# Nanobody replacements against the immunity protein Imm1

Target, Imm1 from Micromonosporaceae (possibly a single domain): MTEIVWGGGAGESAFVTAASVRSVLVELDRSAVAFPFIAEVVIENGDSLGIALGRVKSVLNFVSASKKPPYLASEGRSPAAGDGVVRFDYFGSATEFPSWQEIPMSDAMDAVCNFVATGVRPDSVAWTEV

Starting nanobody: QLQLVESGGGLVQAGGSMRLSCAASGTSLSPKVGWHRQAPGKQRELVARIIIIYTSYDDSVKGRFTISRDNTKNTVYLQMNSLKVEDTAVYYCAAVEYYPPRLRGDYFDYWGQGTQVTVSS

Structure prediction before any mutation:
Amino acid sequence: MTEIVWGGGAGESAFVTAASVRSVLVELDRSAVAFPFIAEVVIENGDSLGIALGRVKSVLNFVSASKKPPYLASEGRSPAAGDGVVRFDYFGSATEFPSWQEIPMSDAMDAVCNFVATGVRPDSVAWTEV
Amino acid sequence: QLQLVESGGGLVQAGGSMRLSCAASGTSLSPKVGWHRQAPGKQRELVARIIIIYTSYDDSVKGRFTISRDNTKNTVYLQMNSLKVEDTAVYYCAAVEYYPPRLRGDYFDYWGQGTQVTVSS
Repeated sequence: MTEIVWGGGAGESAFVTAASVRSVLVELDRSAVAFPFIAEVVIENGDSLGIALGRVKSVLNFVSASKKPPYLASEGRSPAAGDGVVRFDYFGSATEFPSWQEIPMSDAMDAVCNFVATGVRPDSVAWTEV
Repeated sequence: QLQLVESGGGLVQAGGSMRLSCAASGTSLSPKVGWHRQAPGKQRELVARIIIIYTSYDDSVKGRFTISRDNTKNTVYLQMNSLKVEDTAVYYCAAVEYYPPRLRGDYFDYWGQGTQVTVSS
């Protein structure tokens, strides 16, 4: 069973399927405009894909079921080229992410949908080990 | 059974520096780890936490303290610079069992026994 988690309180998680995940992401993204946040999508094997919601662009993070490094971060542009930050709430704490991680929101949502449907880290996203 | 043991505390003069270490054993640290502190007569408060590579700090320590981790040593650090008497507290290392985290950013499943930091003027 695939779950999306975006906070630590009651009503801050939902079960999703390949058929439902896009509509849930769109709803969450709209709700996040006032307070942008990270949501984590966890598939049955325990692999997790985090997606930033509430802004025009998103960031993605991948954590395998082992929870061990290396962790993977989306690479919208070369880490060496940029050093700006974007801010999202990460489970209750305002958190800065490097702007080189930013990718179009549509690409981020497509990647999450692919992840839920296939169970595999999406290869449509360039990844950097972190 | 994740176990956390802090070290590096002690007495330090105001303006000085100190580095705390938290050695984890039993299993690997998960992506979310943090440091809390508790001063006498006060509630335990989150000082710093790291999720993956992304850090967050209490406003009272921002710019002075740095949390980091070394996954090859299964260890978390807190570098404390420009120490103030107000930083005097027992410092606790903390980690979560689950990822993604189940609760707010200040919730942790496992705690060390703490290490005393005393800042003298």

The site lay mostly on target strands, including Glu40, Asn61, Val63, Tyr90 and Ser93 to Pro98, bordered by loops carrying Lys67, Tyr71 and Phe91. All three nanobody binding loops (CDR1 to CDR3) reached it. Numbering is sequential along each chain and follows no antibody scheme.

Nothing was measured experimentally; all structures and binding effects were computed. Each mutant was built on the running best, initially the starting nanobody, and replacements were carried forward only where stated.

## P100R and G105T

In CDR3, Pro100 rested against target Val5, Glu40, Val42 and Phe91, while Gly105 shared a backbone hydrogen bond with Phe91. The binder bearing P100R and G105T was predicted to stick far worse than the running best. No reliable complex emerged. Arginine may have crowded the proline's niche, or threonine may have strained the backbone.

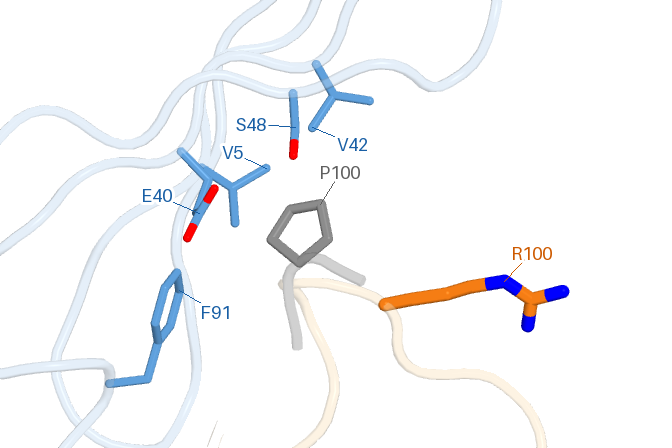
P100R beside target Val5, Glu40, Val42 and Phe91, with the old side chain gray, the new one orange and target residues blue. Throughout, dashed lines are the polar contacts of just the one model drawn; only those that persist from model to model count as bonds in the text.

## I51V and Y54F

In CDR2, Ile51 touched target Tyr90. Binder Tyr54 hydrogen-bonded to target Asn61 and Gln101 and lay against Tyr90, Thr95, Phe97 and Pro98. Carrying I51V and Y54F, the binder was predicted to bind far worse than the running best. Its placement was uncertain. Phenylalanine may have kept the ring's bulk without the hydroxyl bonds that compensated for it, though valine could also have loosened the packing.

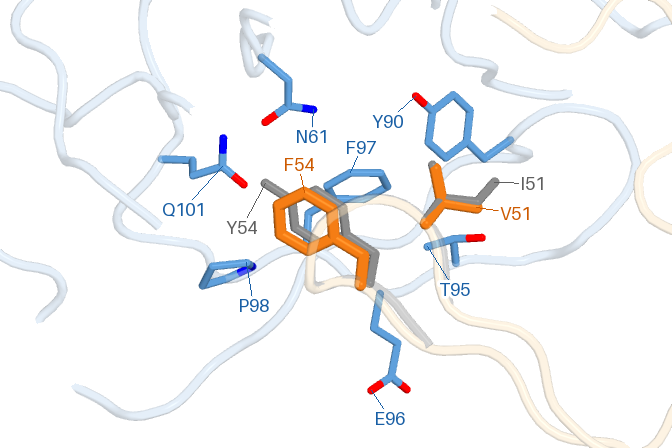
Y54F and I51V near target Asn61, Tyr90 and Gln101.

## I52Y and Y54F

Binder Ile52 sat against target Asn61, Val63 and Tyr71, near the hydrogen bonds of binder Tyr54. The model said I52Y with Y54F greatly weakened the interface. It found no dependable binding mode. The lost hydroxyl was again a suspect, as was crowding by the larger residue at 52.

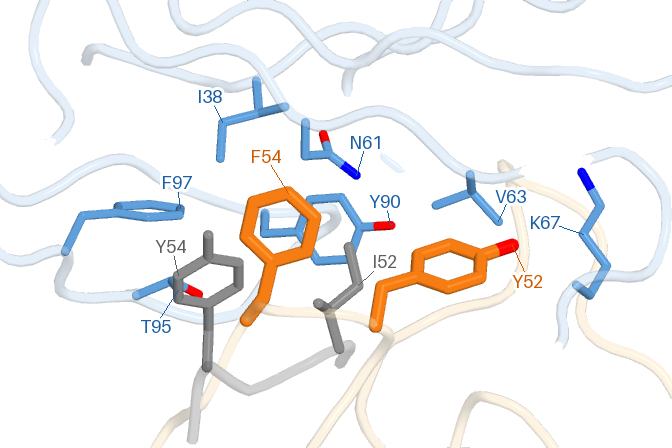
Y54F and I52Y near target Asn61, Val63 and Tyr90.

## I53V and P101Y

Ile53 in CDR2 contacted target Val130, and Pro101 in CDR3 contacted target Phe91. The binder bearing I53V and P101Y was predicted to stick about as well as the running best, which was retained. Valine still reached Val130, while tyrosine only grazed target Glu3, Val5 and Val42. Contacts gained and lost elsewhere may have balanced out.

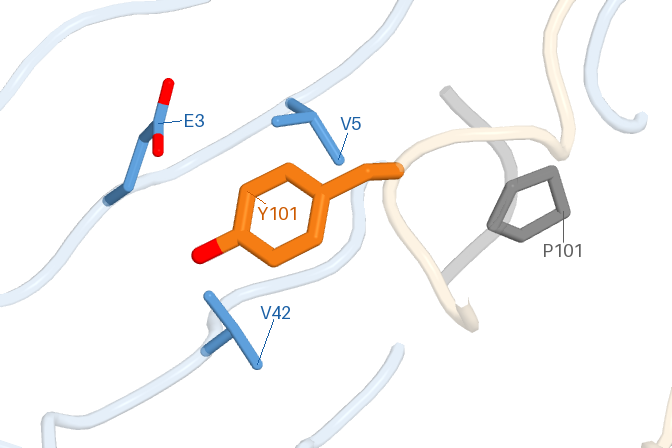
P101Y near target Glu3, Val5 and Val42, with the old binder laid onto the new pose.

## P31Q and L103Y

Pro31 in CDR1 leaned on target Tyr71, and Leu103 in CDR3 brushed target Gly8 and Phe91. Carrying P31Q and L103Y, the binder was expected to bind far worse than the running best. No trustworthy contacts were available to explain this, though losing proline's rigidity might have unsettled CDR1.

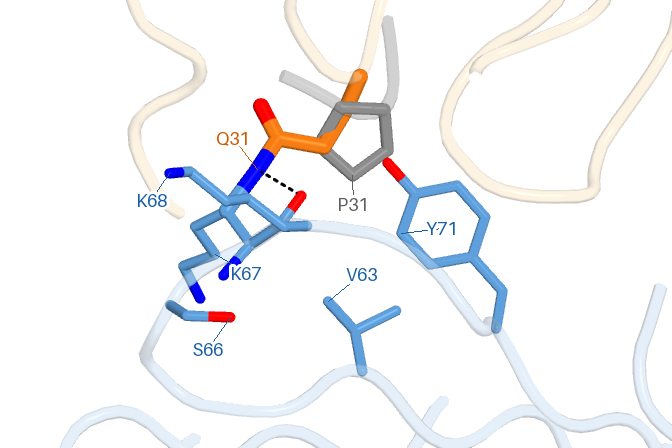
P31Q near target Val63, Lys67 and Tyr71.

## P100M and R102N

Binder Pro100 occupied the patch around target Val42, while binder Arg102 skimmed target Gly8. In the model, P100M with R102N severely weakened the interface. The binder could not be placed reliably. Methionine is nonpolar but flexible, so the proline's compact ring may have mattered, although the effect of R102N could not be separated.

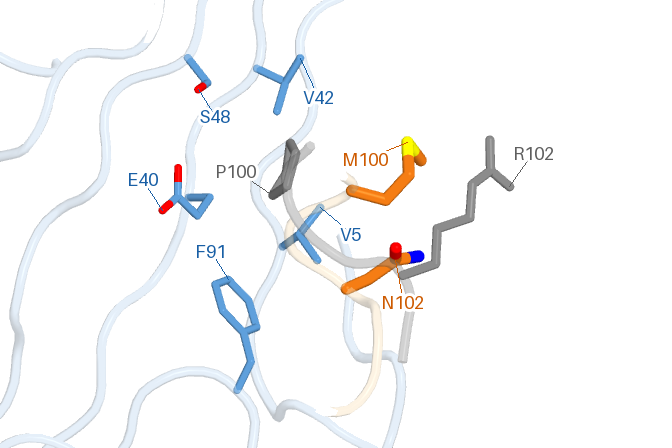
P100M and R102N near target Val5, Glu40, Val42 and Phe91.

## Y54G and G105A

Binder Tyr54 bridged target Asn61 and Gln101 and covered the Thr95 to Pro98 stretch; binder Gly105 bonded to target Phe91. The binder bearing Y54G and G105A was predicted to stick better than the running best, and both replacements were carried forward.

Glycine made only faint contact, but binder Thr55 gained a backbone hydrogen bond with target Glu96, and binder Ile53 reached target Pro98 and Trp100. Binder Ala105 preserved the Phe91 bond. Removing the ring plausibly let CDR2 pair with the target strand, though alanine may also have helped by stiffening CDR3.

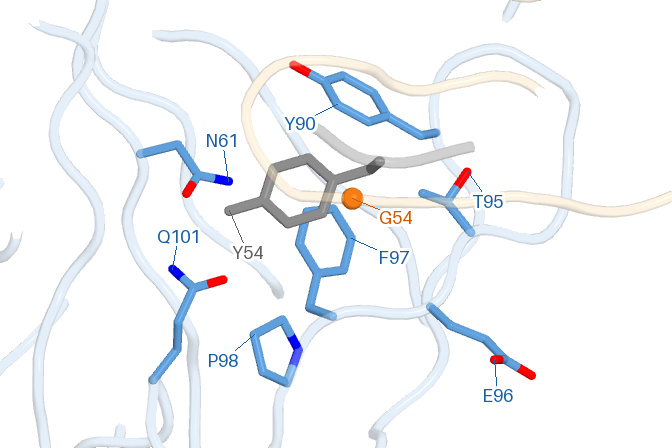
Y54G near target Asn61, Thr95, Glu96, Phe97 and Gln101.

## R49Y and Y99G

Arg49 in CDR2 hydrogen-bonded to target Ser93 and Thr95. Tyr99 in CDR3 bonded to target Glu40 and Tyr90 and touched Lys67. Carrying R49Y and Y99G, the binder was predicted to bind like the running best, and was not kept. The new tyrosine reproduced arginine's hydrogen bonds, while glycine made no lasting contact. Fresh packing of binder Leu103 against target Glu40 and Phe91 may have compensated.

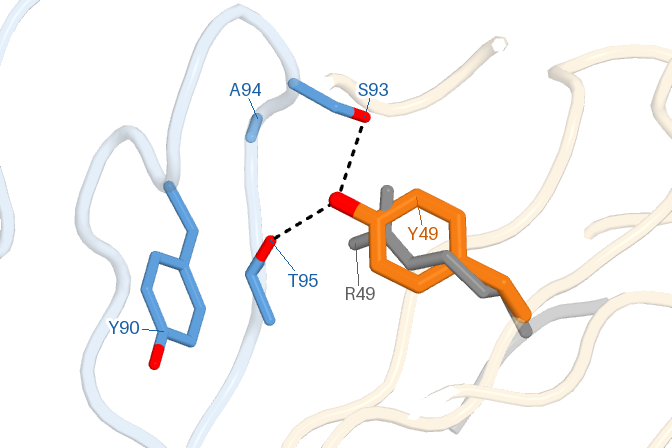
R49Y near target Tyr90, Ser93, Ala94 and Thr95.

## I51V and G54F

Binder Ile51 met target Tyr90, and binder Gly54 lay lightly along target Thr95 to Phe97. The model said I51V with G54F greatly weakened the interface. No convincing complex formed. A restored ring could have blocked the backbone pairing, but this mutant shared valine 51 with an earlier poor one, leaving both replacements suspect.

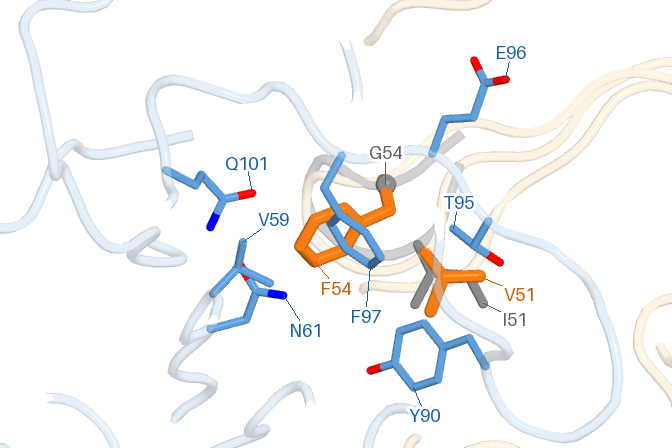
G54F and I51V near target Tyr90, Thr95 and Phe97, with the mutant laid onto the earlier design's pose.

## S30W and T55N

Ser30 in CDR1 grazed target Tyr71, and Thr55 in CDR2 paired with target Glu96. The binder bearing S30W and T55N was predicted to stick worse than the running best. Tryptophan reached target Lys67 and asparagine kept the pairing. However, binder Pro31 lost target Val63 and binder Ser56 lost target Ala94, suggesting that both loops sat less snugly.

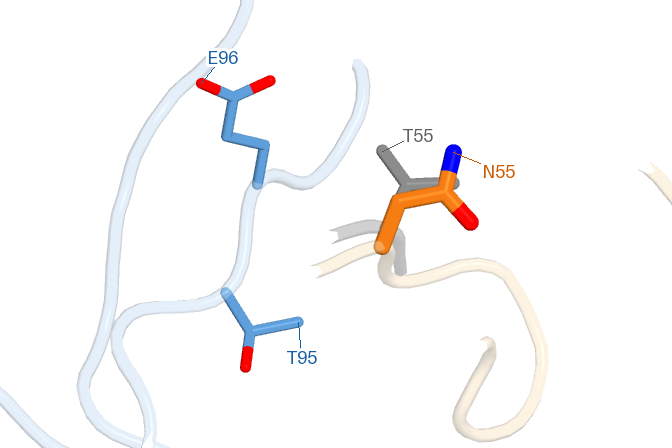
T55N beside target Thr95 and Glu96.

## S28R and R104Y

Ser28 in CDR1 brushed target Lys68 and Pro69; Arg104 in CDR3 brushed target Gly8 and Phe91. Carrying S28R and R104Y, the binder was expected to bind worse than the running best. The new arginine lay against Lys68 and the tyrosine against target Gly9. Added packing did not explain the decline, but repulsion between arginine and lysine might have contributed.

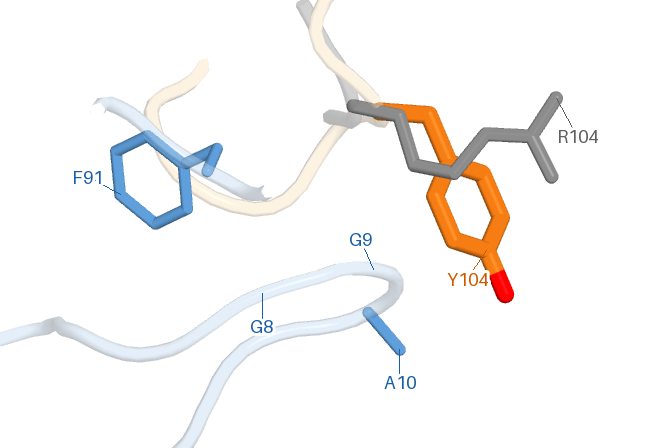
R104Y near target Gly8, Gly9, Ala10 and Phe91.

## I53A and L103E

Binder Ile53 rested on target Pro98, Trp100 and Val130, while binder Leu103 scarcely reached target Phe91. The model said I53A with L103E strengthened the interface, and this mutant became the running best.

Alanine retained Pro98 and Val130, and glutamate stayed peripheral. Binder Ser28 gained packing on target Lys68, as did binder Pro101 on target Tyr90. The smaller residue may have eased the fit, and glutamate probably suited a position with little target contact better than leucine did. Neither was tested alone.

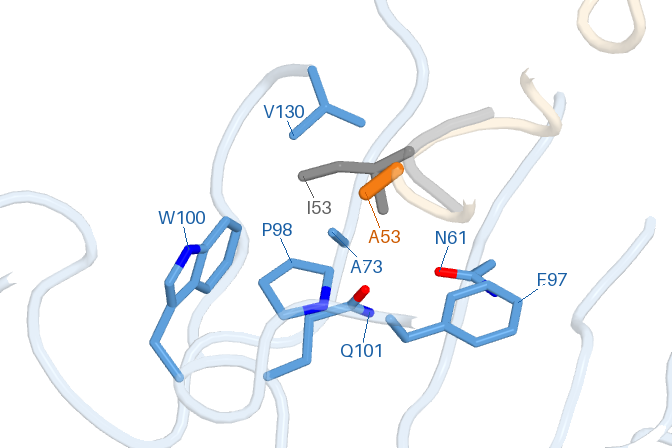
I53A near target Pro98, Trp100 and Val130.

## G54A and P100D

Binder Gly54 skimmed target Thr95 to Phe97, and binder Pro100 sat on target Glu40, Val42 and Ser48. The binder bearing G54A and P100D was predicted to stick far worse than the running best. Alanine touched Phe97, but aspartate found no stable partner and binder Tyr99 lost Glu40. Repulsion between the acids was a plausible cause, although alanine's methyl could also have hindered CDR2.

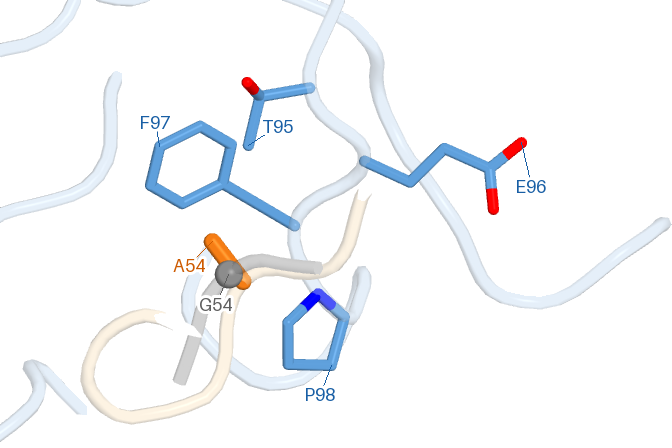
G54A beside target Thr95, Glu96, Phe97 and Pro98.

## S30F and R102W

Binder Ser30 lightly touched target Tyr71. By now, binder Arg102 formed a salt bridge with target Glu3 and lay against Val5. Carrying S30F and R102W, the binder was predicted to bind worse than the running best. Phenylalanine made only glancing contact, tryptophan made none that persisted, and binder Tyr99 lost target Glu40. The missing polar interactions probably outweighed new CDR1 contacts.

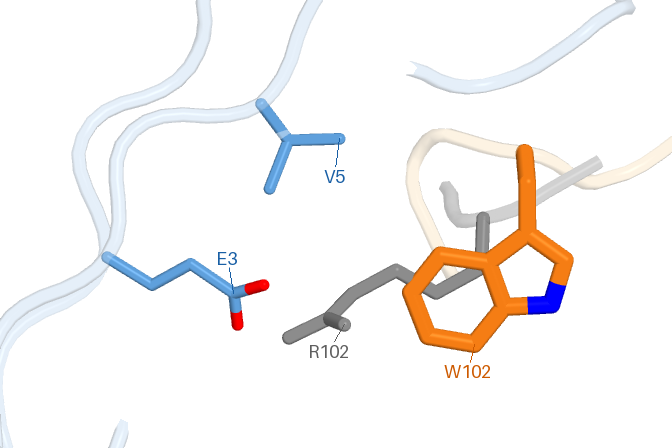
R102W near target Glu3 and Val5.

## P31F and E103G

Binder Pro31 nestled against target Val63 and Tyr71, while binder Glu103 grazed target Phe91. According to the model, P31F with E103G greatly weakened the interface. Phenylalanine contacted Tyr71 and Phe91, and its backbone bonded to Tyr71. Yet binder Leu29 lost its own Tyr71 bond, and binder Ser56 lost target Ser93 and Ala94. The ring may have displaced the binder, or glycine may have loosened CDR3.

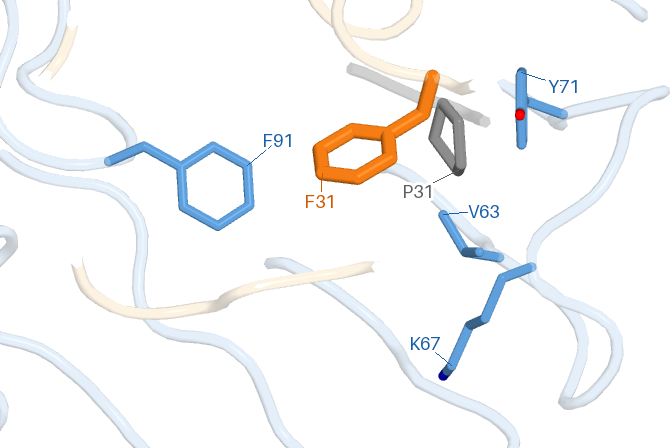
P31F near target Val63, Lys67, Tyr71 and Phe91.

## I52V and S56Q

In CDR2, Ile52 touched target Asn61 and Val63, and Ser56 hydrogen-bonded to target Ser93 and the Ala94 backbone. The binder bearing I52V and S56Q was predicted to stick about as well as the running best, which stayed in place. Valine kept Asn61 and glutamine kept Ser93, suggesting that these modest losses were tolerable.

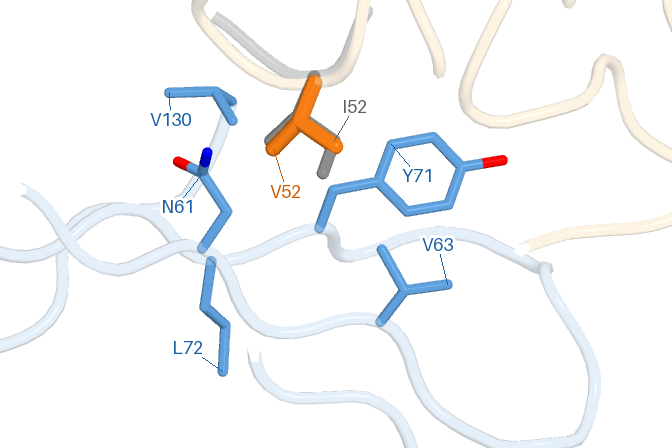
I52V near target Asn61, Val63 and Tyr71.

## P31F and I51W

Binder Pro31 contacted target Val63 and Tyr71, and binder Ile51 contacted target Tyr90. Carrying P31F and I51W, the binder was expected to bind far worse than the running best. Each new ring retained its tyrosine partner, but contacts with target Val63, Ala94 and Pro98 were lost. Despite gains elsewhere, the extra bulk may have shifted the loops.

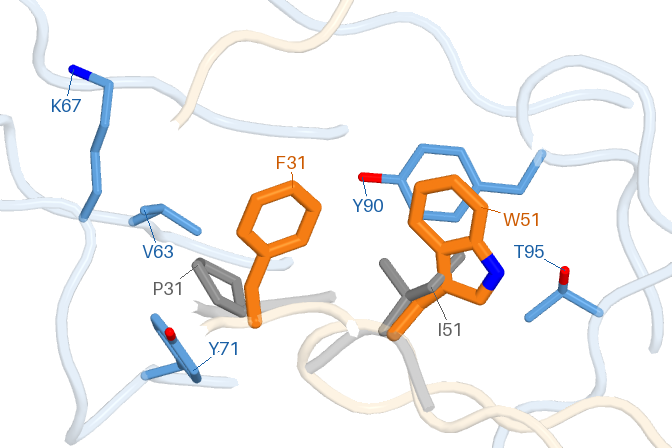
P31F and I51W near target Val63, Tyr71 and Tyr90.

## P31L and Y99N

Binder Pro31 lay on target Val63 and Tyr71, while binder Tyr99 bonded to target Glu40 and Tyr90 and touched Val63 and Lys67. The model said P31L with Y99N weakened the interface. Leucine kept proline's partners, but asparagine made no sustained contact and binder Ser56 lost its hydrogen bonds. Since removing Tyr99 had been tolerated alongside R49Y, either compensation was missing here or losing proline contributed.

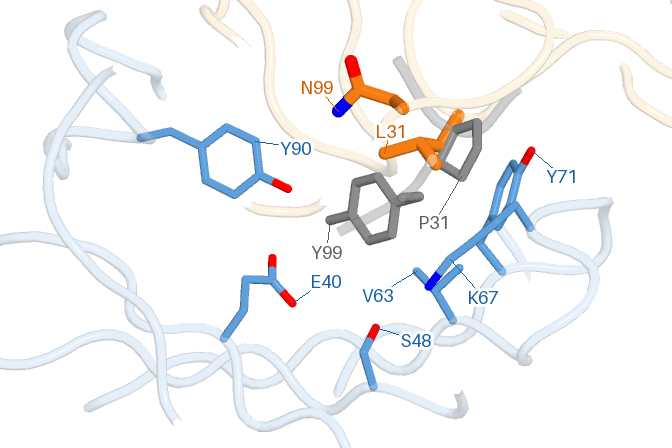
P31L and Y99N near target Glu40, Val63, Tyr71 and Tyr90.

## I53A, Y54G, L103E and G105A together

The overall best design carried these four replacements and was predicted to bind far better than the start, in a confidently modelled complex.

Final nanobody: QLQLVESGGGLVQAGGSMRLSCAASGTSLSPKVGWHRQAPGKQRELVARIIIAGTSYDDSVKGRFTISRDNTKNTVYLQMNSLKVEDTAVYYCAAVEYYPPRERADYFDYWGQGTQVTVSS

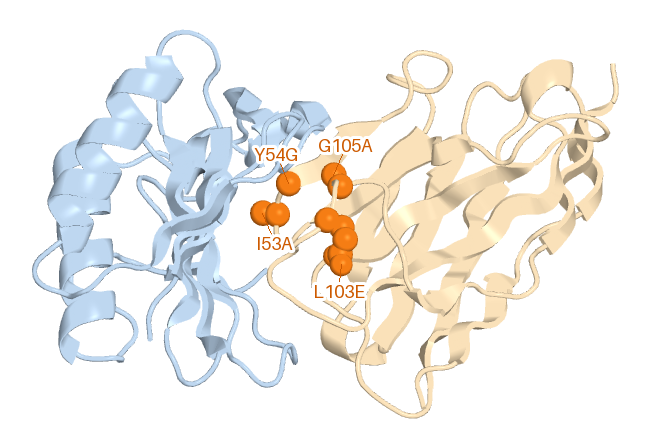
The final complex, with the target pale blue, the binder pale orange and side chains that differ from the start as orange spheres.

## What the predictions favored

Because replacements came in pairs, preferences at single positions remained inferences. In CDR2, the predictions favored small residues at 53 and 54, with the Thr55 backbone paired to target Glu96. Aliphatic residues at binder 51 and 52 covered target Tyr90, Asn61 and Val63, and hydrogen-bonding side chains at binder 49 and 56 engaged target Ser93.

Elsewhere they favored compact binder prolines: Pro31 against target Val63 and Tyr71, and Pro100 against target Glu40, Val42 and Ser48. Binder Tyr99 and Arg102 complemented target Glu40 and Glu3, although both interactions were dispensable in one mutant. A small residue at binder 105 bonded to the target Phe91 backbone, and peripheral binder position 103 accepted glutamate.

The predictions argued against replacing Pro31 or Pro100, placing phenylalanine at binder 54, resizing Ile51, adding aromatic bulk to CDR1, or bringing like charges near target Glu40 or Lys68. Close backbone fit appeared to suit this surface better than larger side chains.